# Substitutions in a minibinder against a putative Yersinia tail fiber assembly protein

Target, a putative tail fiber assembly protein from Yersinia: MTTYIYSAKNNAFFPVDYLDDYSHWDLSDAVEVSDGVAMEFMGGAPIGKVRAAGVDGHPCWTDKPPALPLSDDELASLARQYRDAFIVATDNMMVSDYSIDDIPLTSTQRTELTVTRAAYRSWPTLAGWPLIELPVIGESDKSRWLLIEAVNNGYVVPEWPPEFR

Starting minibinder: GRFRLPKGYGSRAALEEFRRFLEKHREEFGEDYEELAQLAEDAMADPDLEPDPDLNVPLIAYVLLQLR

A model of the two together, with the target as the first chain:
């Protein structure tokens, strides 16, 4: 049983049981989608991604196009989202018993974690913000553990700042 | 509650459409109506909720998926 259909033309999902509410839409191109697909693609997009129609008429995540100049407020909002993505991806590491492969974080790793999160939290106060690079995660090859662990927890490394203002 | 809006699902127009849909189909939502209506009101009061034109899908479809 299909709960939702996706219309590539409209880049939108429609509930099958309520299609009468949408009789003014052209849904002739719509395809059935699983509930898992609908939930993923109706939800918030990953940072830097937008939902678009794939060539097969199904939804996909694609890179956000640089098609329109962003206002100062839009740039600030997006920059805060990128800052928050790192904080969210590392929140679970702040518990005192967090471990990687059953090995607790060392004192040095905990310091690097807290210092890096502090840099992210204060990033909006820096001169030139929001069109400056995000703070570095892991200062050397030996300290890349934090970036790797954040990515393992779902962090997607963004491309920021945009190529043009 | 067992219902939540995704982060970034921030359009007042979408929330207003959702509230109208809830009222139109109130009997179908039964006991869930009050929780969903409150969810919409709380989202509209959220100062951090920002419009996202790429998420201007019918919010209704998303919430109905969660009711399964």
């Amino acid at each position: 049983m299909t709960t939702y259909i996706y219309s590539a033309k409209n880049n939108a999902f429609f509930p099958v049981d309520y299609l009468d509410d949408y009789s003014h839409w052209d849904l002739s191109d719509a395809v059935e989608v699983s509930d898992g697909v609908a939930m993923e693609f109706m939800g918030g997009a990953p940072i830097g991604k937008v939902r678009a129609a794939g060539v097969d008429g199904h939804p996909c995540w694609t890179d956000k196009p640089p098609a329109l100049p962003l206002s100062d407020d839009e740039l600030a909002s997006l920059a805060r989202q990128y800052r928050d993505a790192f904080i969210v991806a590392t929140d679970n590491m702040m518990v005192s018993d967090y471990s990687i492969d059953d090995i607790p974080l060392t004192s040095t790793q905990r310091t690097e974690l807290t210092v890096t999160r502090a840099a992210y939290r204060s990033w909006p106060t820096l001169a030139g913000w929001p069109l400056i690079e995000l703070p570095v995660i892991g200062e050397s090859d030996k300290s890349r553990w934090l970036l790797i662990e954040a990515v393992n927890n779902g962090y997607v490394v963004p491309e920021w700042p945009p190529e043009f203002r | 509650g067992r219902f939540r809006l995704p982060k970034g699902y921030g359009s007042r127009a979408a929330l207003e459409e959702f509230r109208r849909f809830l009222e139109k189909h109130r009997e179908e939502f039964g006991e869930d109506y009050e929780e969903l209506a409150q969810l919409a009101e709380d989202a509209m009061a959220d100062p951090d909720l920002e419009p996202d034109p790429d998420l201007n899908v019918p919010l209704i479809a998303y919430v109905l998926l969660q009711l399964r």

All structures and binding effects here were computed, not measured.

## Step 1: E50D and P58Y

Compared with the starting design, the binder carrying E50D and P58Y showed a loss of predicted affinity. One substitution shortened an acidic loop residue, and the other exchanged a rigid loop proline for a bulky aromatic. Neither design could be placed reliably on the target, so contacts offered no explanation.

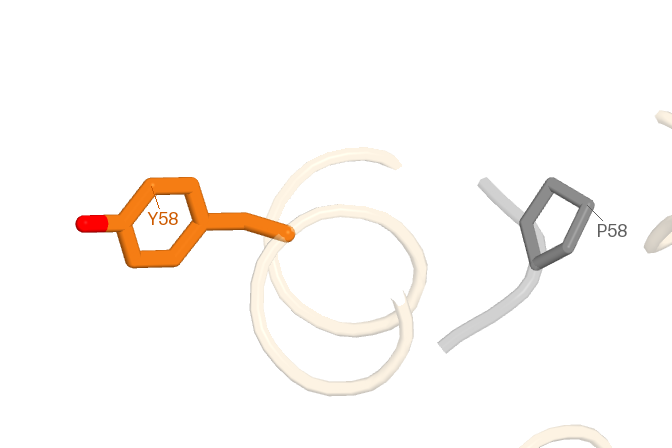
P58Y, with no target residue close enough to draw; close-ups show old side chains in gray, new ones in orange and target residues in blue. Here and below, any dashes link polar atoms that lie close in one sampled model; the description keeps to bonds found in a majority of the models.

## Step 2: V57I and R68K

Bottom line on V57I and R68K: predicted binding was essentially unaffected. Both were conservative loop substitutions. Binder I57 grazed target M42, G43, G44 and R51, and binder K68 brushed target T3. These faint contacts brought no clear gain, and the starting design remained the parent.

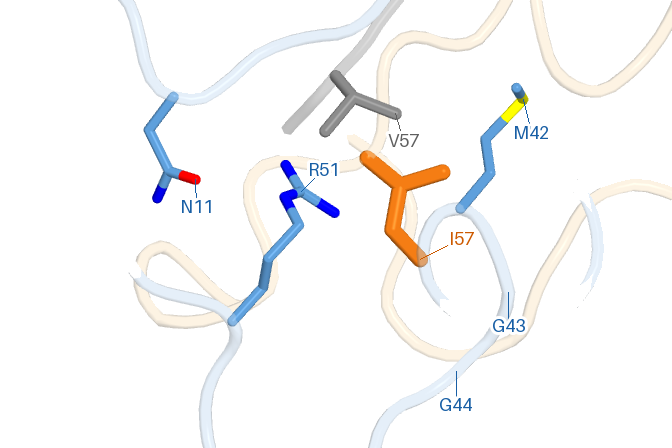
V57I with target N11, M42, G43, G44 and R51.

## Step 3: H25E, E50W, L64F and L65W

Next came H25E, E50W, L64F and L65W, and predicted affinity worsened. They put an acid in binder helix 1, a tryptophan in a loop and larger aromatics in helix 3. The added hydrophobic bulk produced no dependable binding mode, and the variant was dropped.

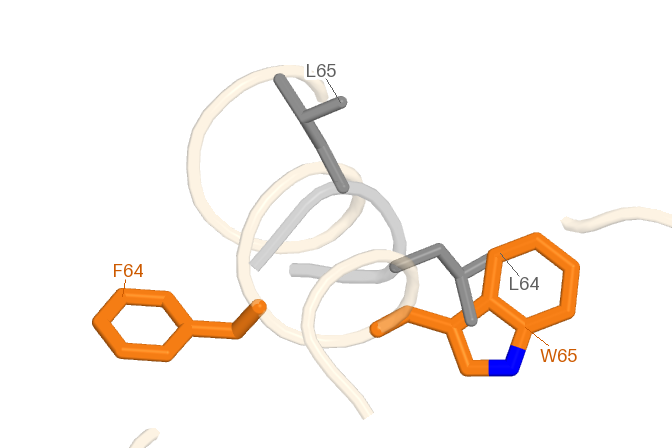
L65W and L64F, with no target residue close enough to draw.

## Step 4: Y9E, G10S, L55Q and I60M

Relative to the parent, the binder carrying Y9E, G10S, L55Q and I60M showed a large gain in predicted affinity. It now had a defined position on the target. In the binder's loops, E9 formed a salt bridge with target R51 and Q55 hydrogen-bonded to the backbone of target N10. Binder M60, in helix 3, lightly touched target P15 and Y22, while S10 made no lasting contact.

Tyrosine lacks the charge to pair with arginine, and leucine's side chain cannot hydrogen-bond, so the new polar contacts plausibly helped fix the orientation. No substitution was tested alone, however. All four went into the new parent.

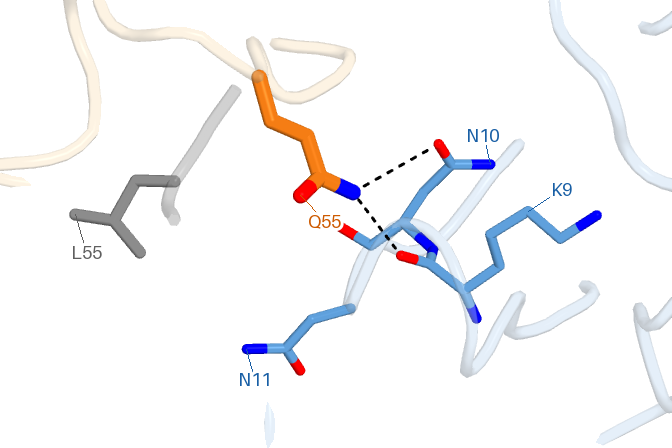
L55Q with target K9, N10 and N11.

## Step 5: K24D and Q55M

The verdict on K24D and Q55M was much poorer predicted binding. In the parent, K24 of helix 1 lay against target D21 and formed a salt bridge with it. Aspartate would put like charges together there, and methionine could not reproduce the hydrogen bond from binder Q55 to target N10. Either could explain why the variant had no reliable placement.

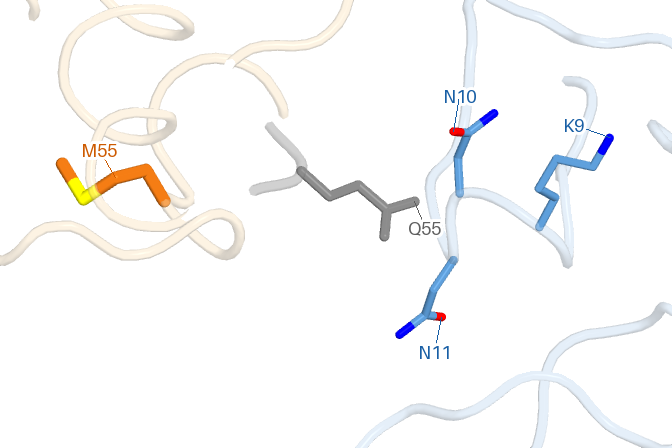
Q55M with target K9, N10 and N11.

## Step 6: V57P and M60S

With V57P and M60S, predicted affinity fell sharply. Binder V57 had rested against target A12, and binder M60 had grazed target P15 and Y22. Proline may have distorted the loop, while serine gave up methionine's nonpolar reach. The binding mode became uncertain, and the parent stayed.

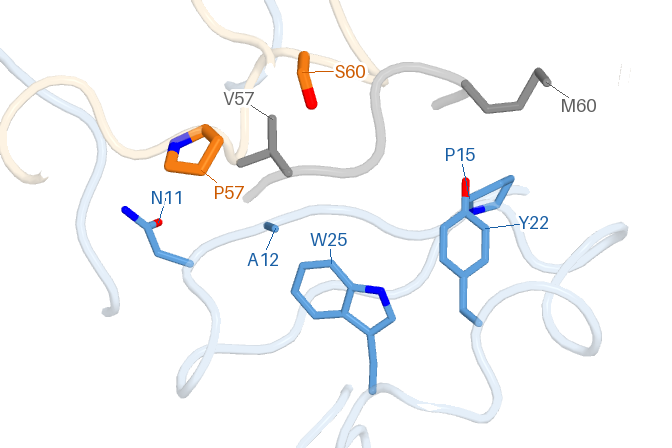
V57P and M60S with target N11, A12, P15, Y22 and W25.

## Step 7: Q55D and V57P

Against the parent, the binder carrying Q55D and V57P lost predicted affinity. Neither new residue held a steady contact, so the hydrogen bond to target N10 and the packing on target A12 were both gone. Aspartate is shorter than glutamine and lacks its amide donor, which suggests that polarity alone may not suffice at binder position 55.

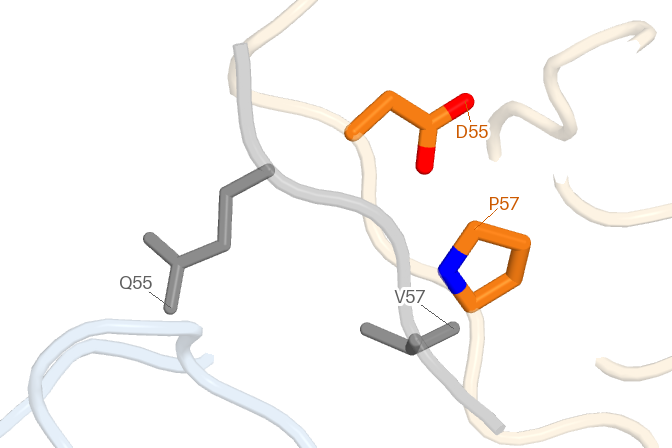
Q55D and V57P, with no target residue close enough to draw.

## Step 8: E17F and Q55M

Bottom line on E17F and Q55M: far poorer predicted binding. Binder E17, in helix 1, had hydrogen-bonded to target H24, and binder Q55 to target N10. Both polar side chains became hydrophobic, and no convincing arrangement remained. Q55M again came with a second substitution, so its own cost was unknown.

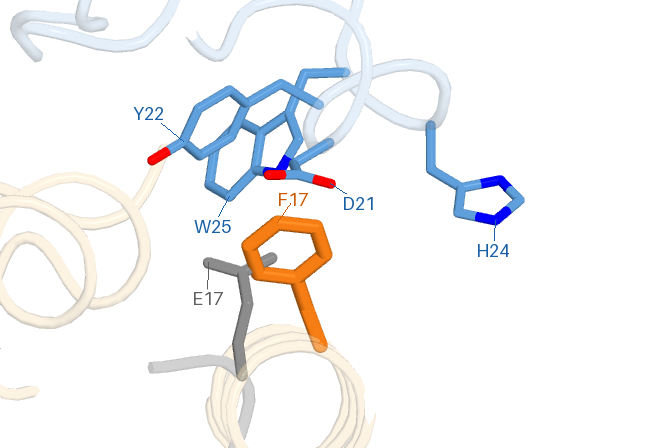
E17F with target D21, Y22, H24 and W25.

## Step 9: H25F and Y62L

After H25F and Y62L, predicted affinity was much worse. Binder H25 had packed against target Y18 and D21 and hydrogen-bonded to D21. Binder Y62, in helix 3, had leaned on target M42 and hydrogen-bonded to target R51. The replacements kept nonpolar surface but removed the hydrogen-bonding groups, a possible reason the variant could not be placed with confidence.

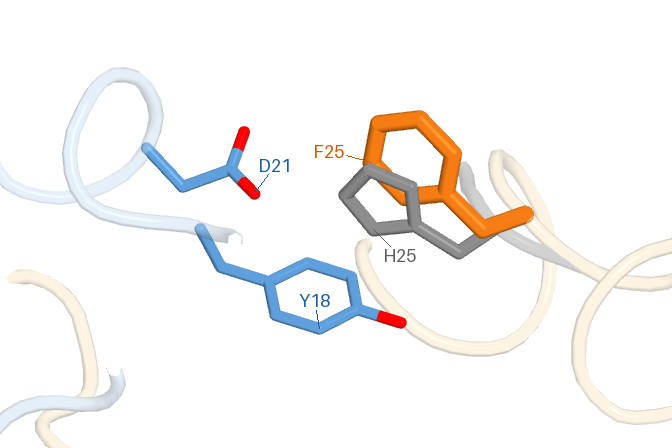
H25F with target Y18 and D21.

## Step 10: E9R, Q55D, N56Q and V57P

Compared with the parent, the binder carrying E9R, Q55D, N56Q and V57P showed a large loss of predicted affinity. E9R reversed the charge facing target R51, probably turning attraction into repulsion. The others rewrote the binder loop in which Q55, N56 and V57 had met target N10, W25 and A12, respectively. No trustworthy binding mode survived.

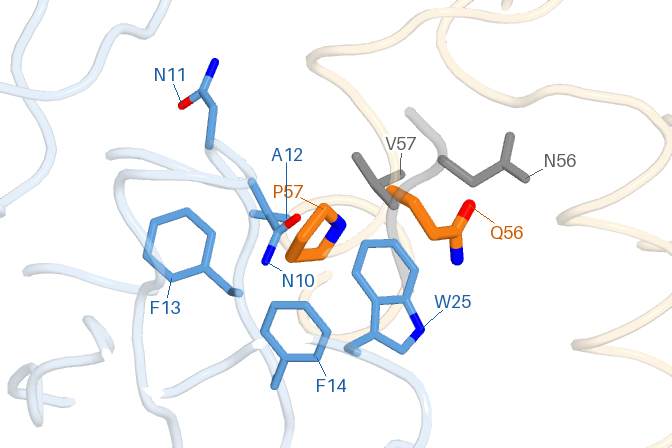
V57P and N56Q with target N10, N11, A12, F13, F14 and W25.

## Step 11: L5F, E9R, Q55P and V57P

The result for L5F, E9R, Q55P and V57P was far weaker predicted binding, with no well-defined placement. Binder L5 had made no steady contact. The charge reversal opposite target R51 recurred, and the added prolines likely constrained the loop that had reached target N10 and A12, besides removing the glutamine amide.

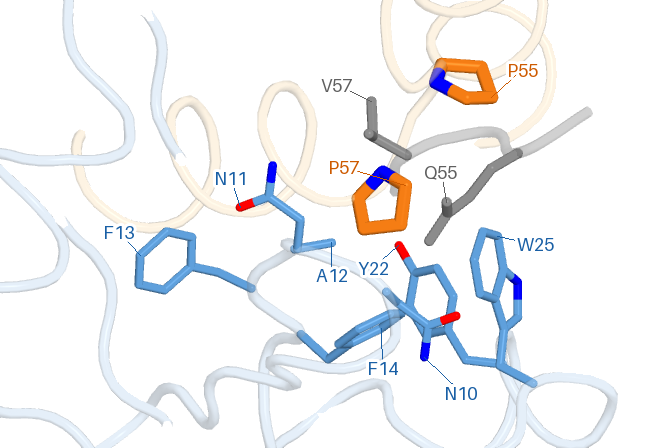
V57P and Q55P with target N10, N11, A12, F13, F14, Y22 and W25.

## Step 12: E17L and M60P

With E17L and M60P, predicted affinity dropped steeply. Leucine, like phenylalanine earlier, could not keep binder E17's hydrogen bond to target H24. Proline removed the long side chain near target P15 and Y22 and may have disturbed binder helix 3. The variant's position was unresolved, and the parent was kept.

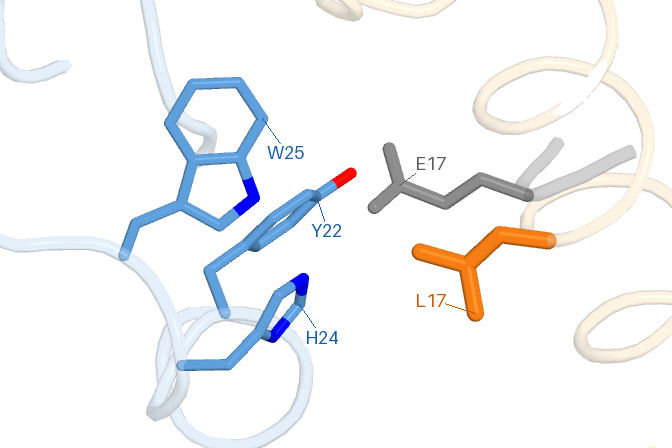
E17L with target Y22, H24 and W25.

## Step 13: G8E and L65P

Relative to the parent, the binder carrying G8E and L65P gained predicted affinity. Binder loop position 8 made no steady contact before or after. In helix 3, L65 had packed against target Y4, M39 and M42, with a backbone hydrogen bond to Y4, whereas P65 kept only the packing on M39.

Elsewhere, binder E17 gained a hydrogen bond to target W25, and binder F21 gained packing on target Y18. A small shift favoring helix 1 may have outweighed the local losses, though neither substitution could be credited alone. This became the parent.

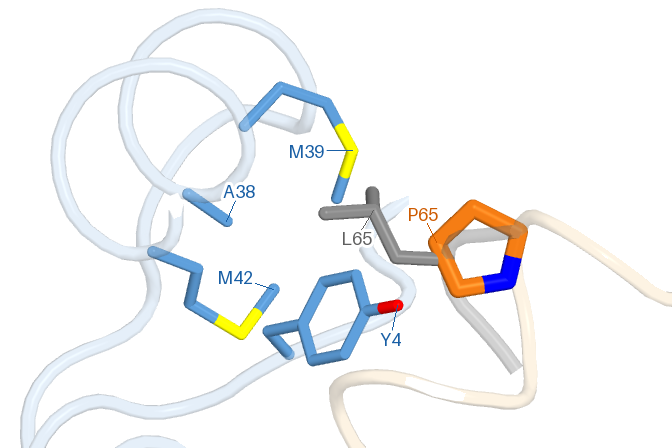
L65P with target Y4, A38, M39 and M42.

## Step 14: A40V and P47E

Bottom line on A40V and P47E: improved predicted binding. Neither binder position, 40 in helix 2 or 47 in a loop, touched the target steadily before or after. Yet binder E28 now packed on target Y18 and binder M60 on target P15 and Y18, while binder L64 lost its contact with P15. The effect was presumably indirect, perhaps through how the helices sat together. Both substitutions were carried forward.

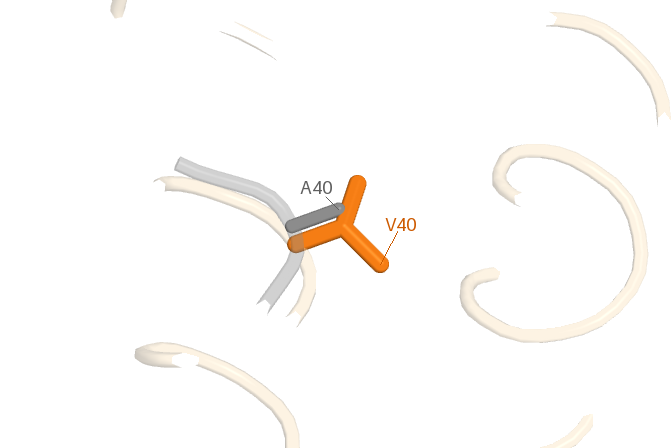
A40V, with no target residue close enough to draw.

## Step 15: K24Q, N56A, P58A and Y62F

With K24Q, N56A, P58A and Y62F, predicted affinity worsened greatly. Glutamine removed the charge that paired binder K24 with target D21, and alanine replaced the P58 ring that had sat against target F14 and Y22. Binder N56 had only brushed target W25, and phenylalanine could in principle mimic binder Y62's packing on target M42. The first two losses seemed likelier reasons for the uncertain placement, but were not isolated.

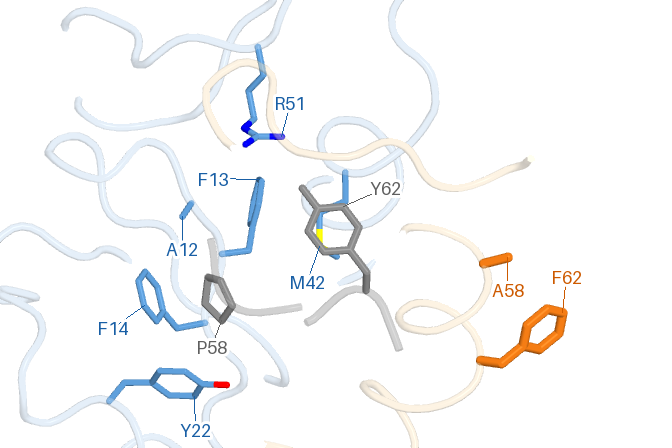
P58A and Y62F with target A12, F13, F14, Y22, M42 and R51.

## Step 16: F21H, P58M, Y62I and L64T

Compared with the parent, the binder carrying F21H, P58M, Y62I and L64T showed a large loss of predicted affinity and no reliable binding mode. Binder F21 had packed on target Y18, D21 and Y22, and binder L64 on target Y4; both became more polar. Binder P58 and Y62 lost the rings that had met target F14, Y22 and M42. Poorer nonpolar fit was the likely cause, and the parent stayed.

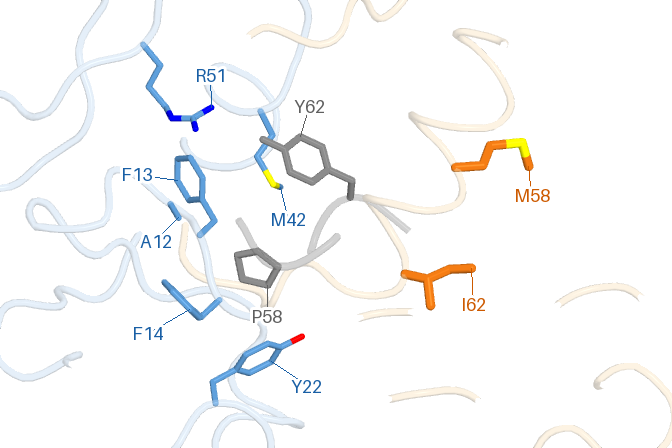
P58M and Y62I with target A12, F13, F14, Y22, M42 and R51.

## What this target wants from a binder

The best design came from step 14 and was predicted to bind far better than the start, with a confidently modelled interface. It carried G8E, Y9E, G10S, A40V, P47E, L55Q, I60M and L65P.

Its sequence: GRFRLPKEESSRAALEEFRRFLEKHREEFGEDYEELAQLVEDAMADEDLEPDPDQNVPLMAYVLPQLR

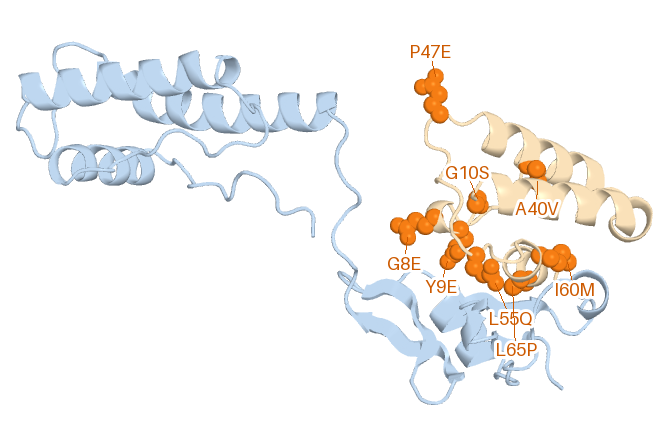
The whole final complex, with the target pale blue, the binder pale orange and side chains that differ from the start as orange spheres.

The predictions favor a nonpolar core with matched polar contacts around it. In that core, binder F21 covered target Y18 and Y22, V57 met A12, P58 met F14 and Y22, and M60 met P15 and Y18. Further along binder helix 3, A61 packed on target Y4 and F13 and made a backbone hydrogen bond to Y4, while Y62, L64 and P65 met target M42, Y4 and M39, respectively.

On the polar side, they favor an acid at binder position 9 for target R51, a base at 24 and a histidine at 25 for target D21, glutamates at 17 and 28 for target W25 and Y18, and a glutamine at 55 for target N10.

They disfavor reversing the charges at binder positions 9 and 24, making 17, 25 or 55 hydrophobic, putting proline at 55, 57 or 60, and replacing P58 or Y62. Because substitutions always came in groups, these preferences are inferences about individual positions.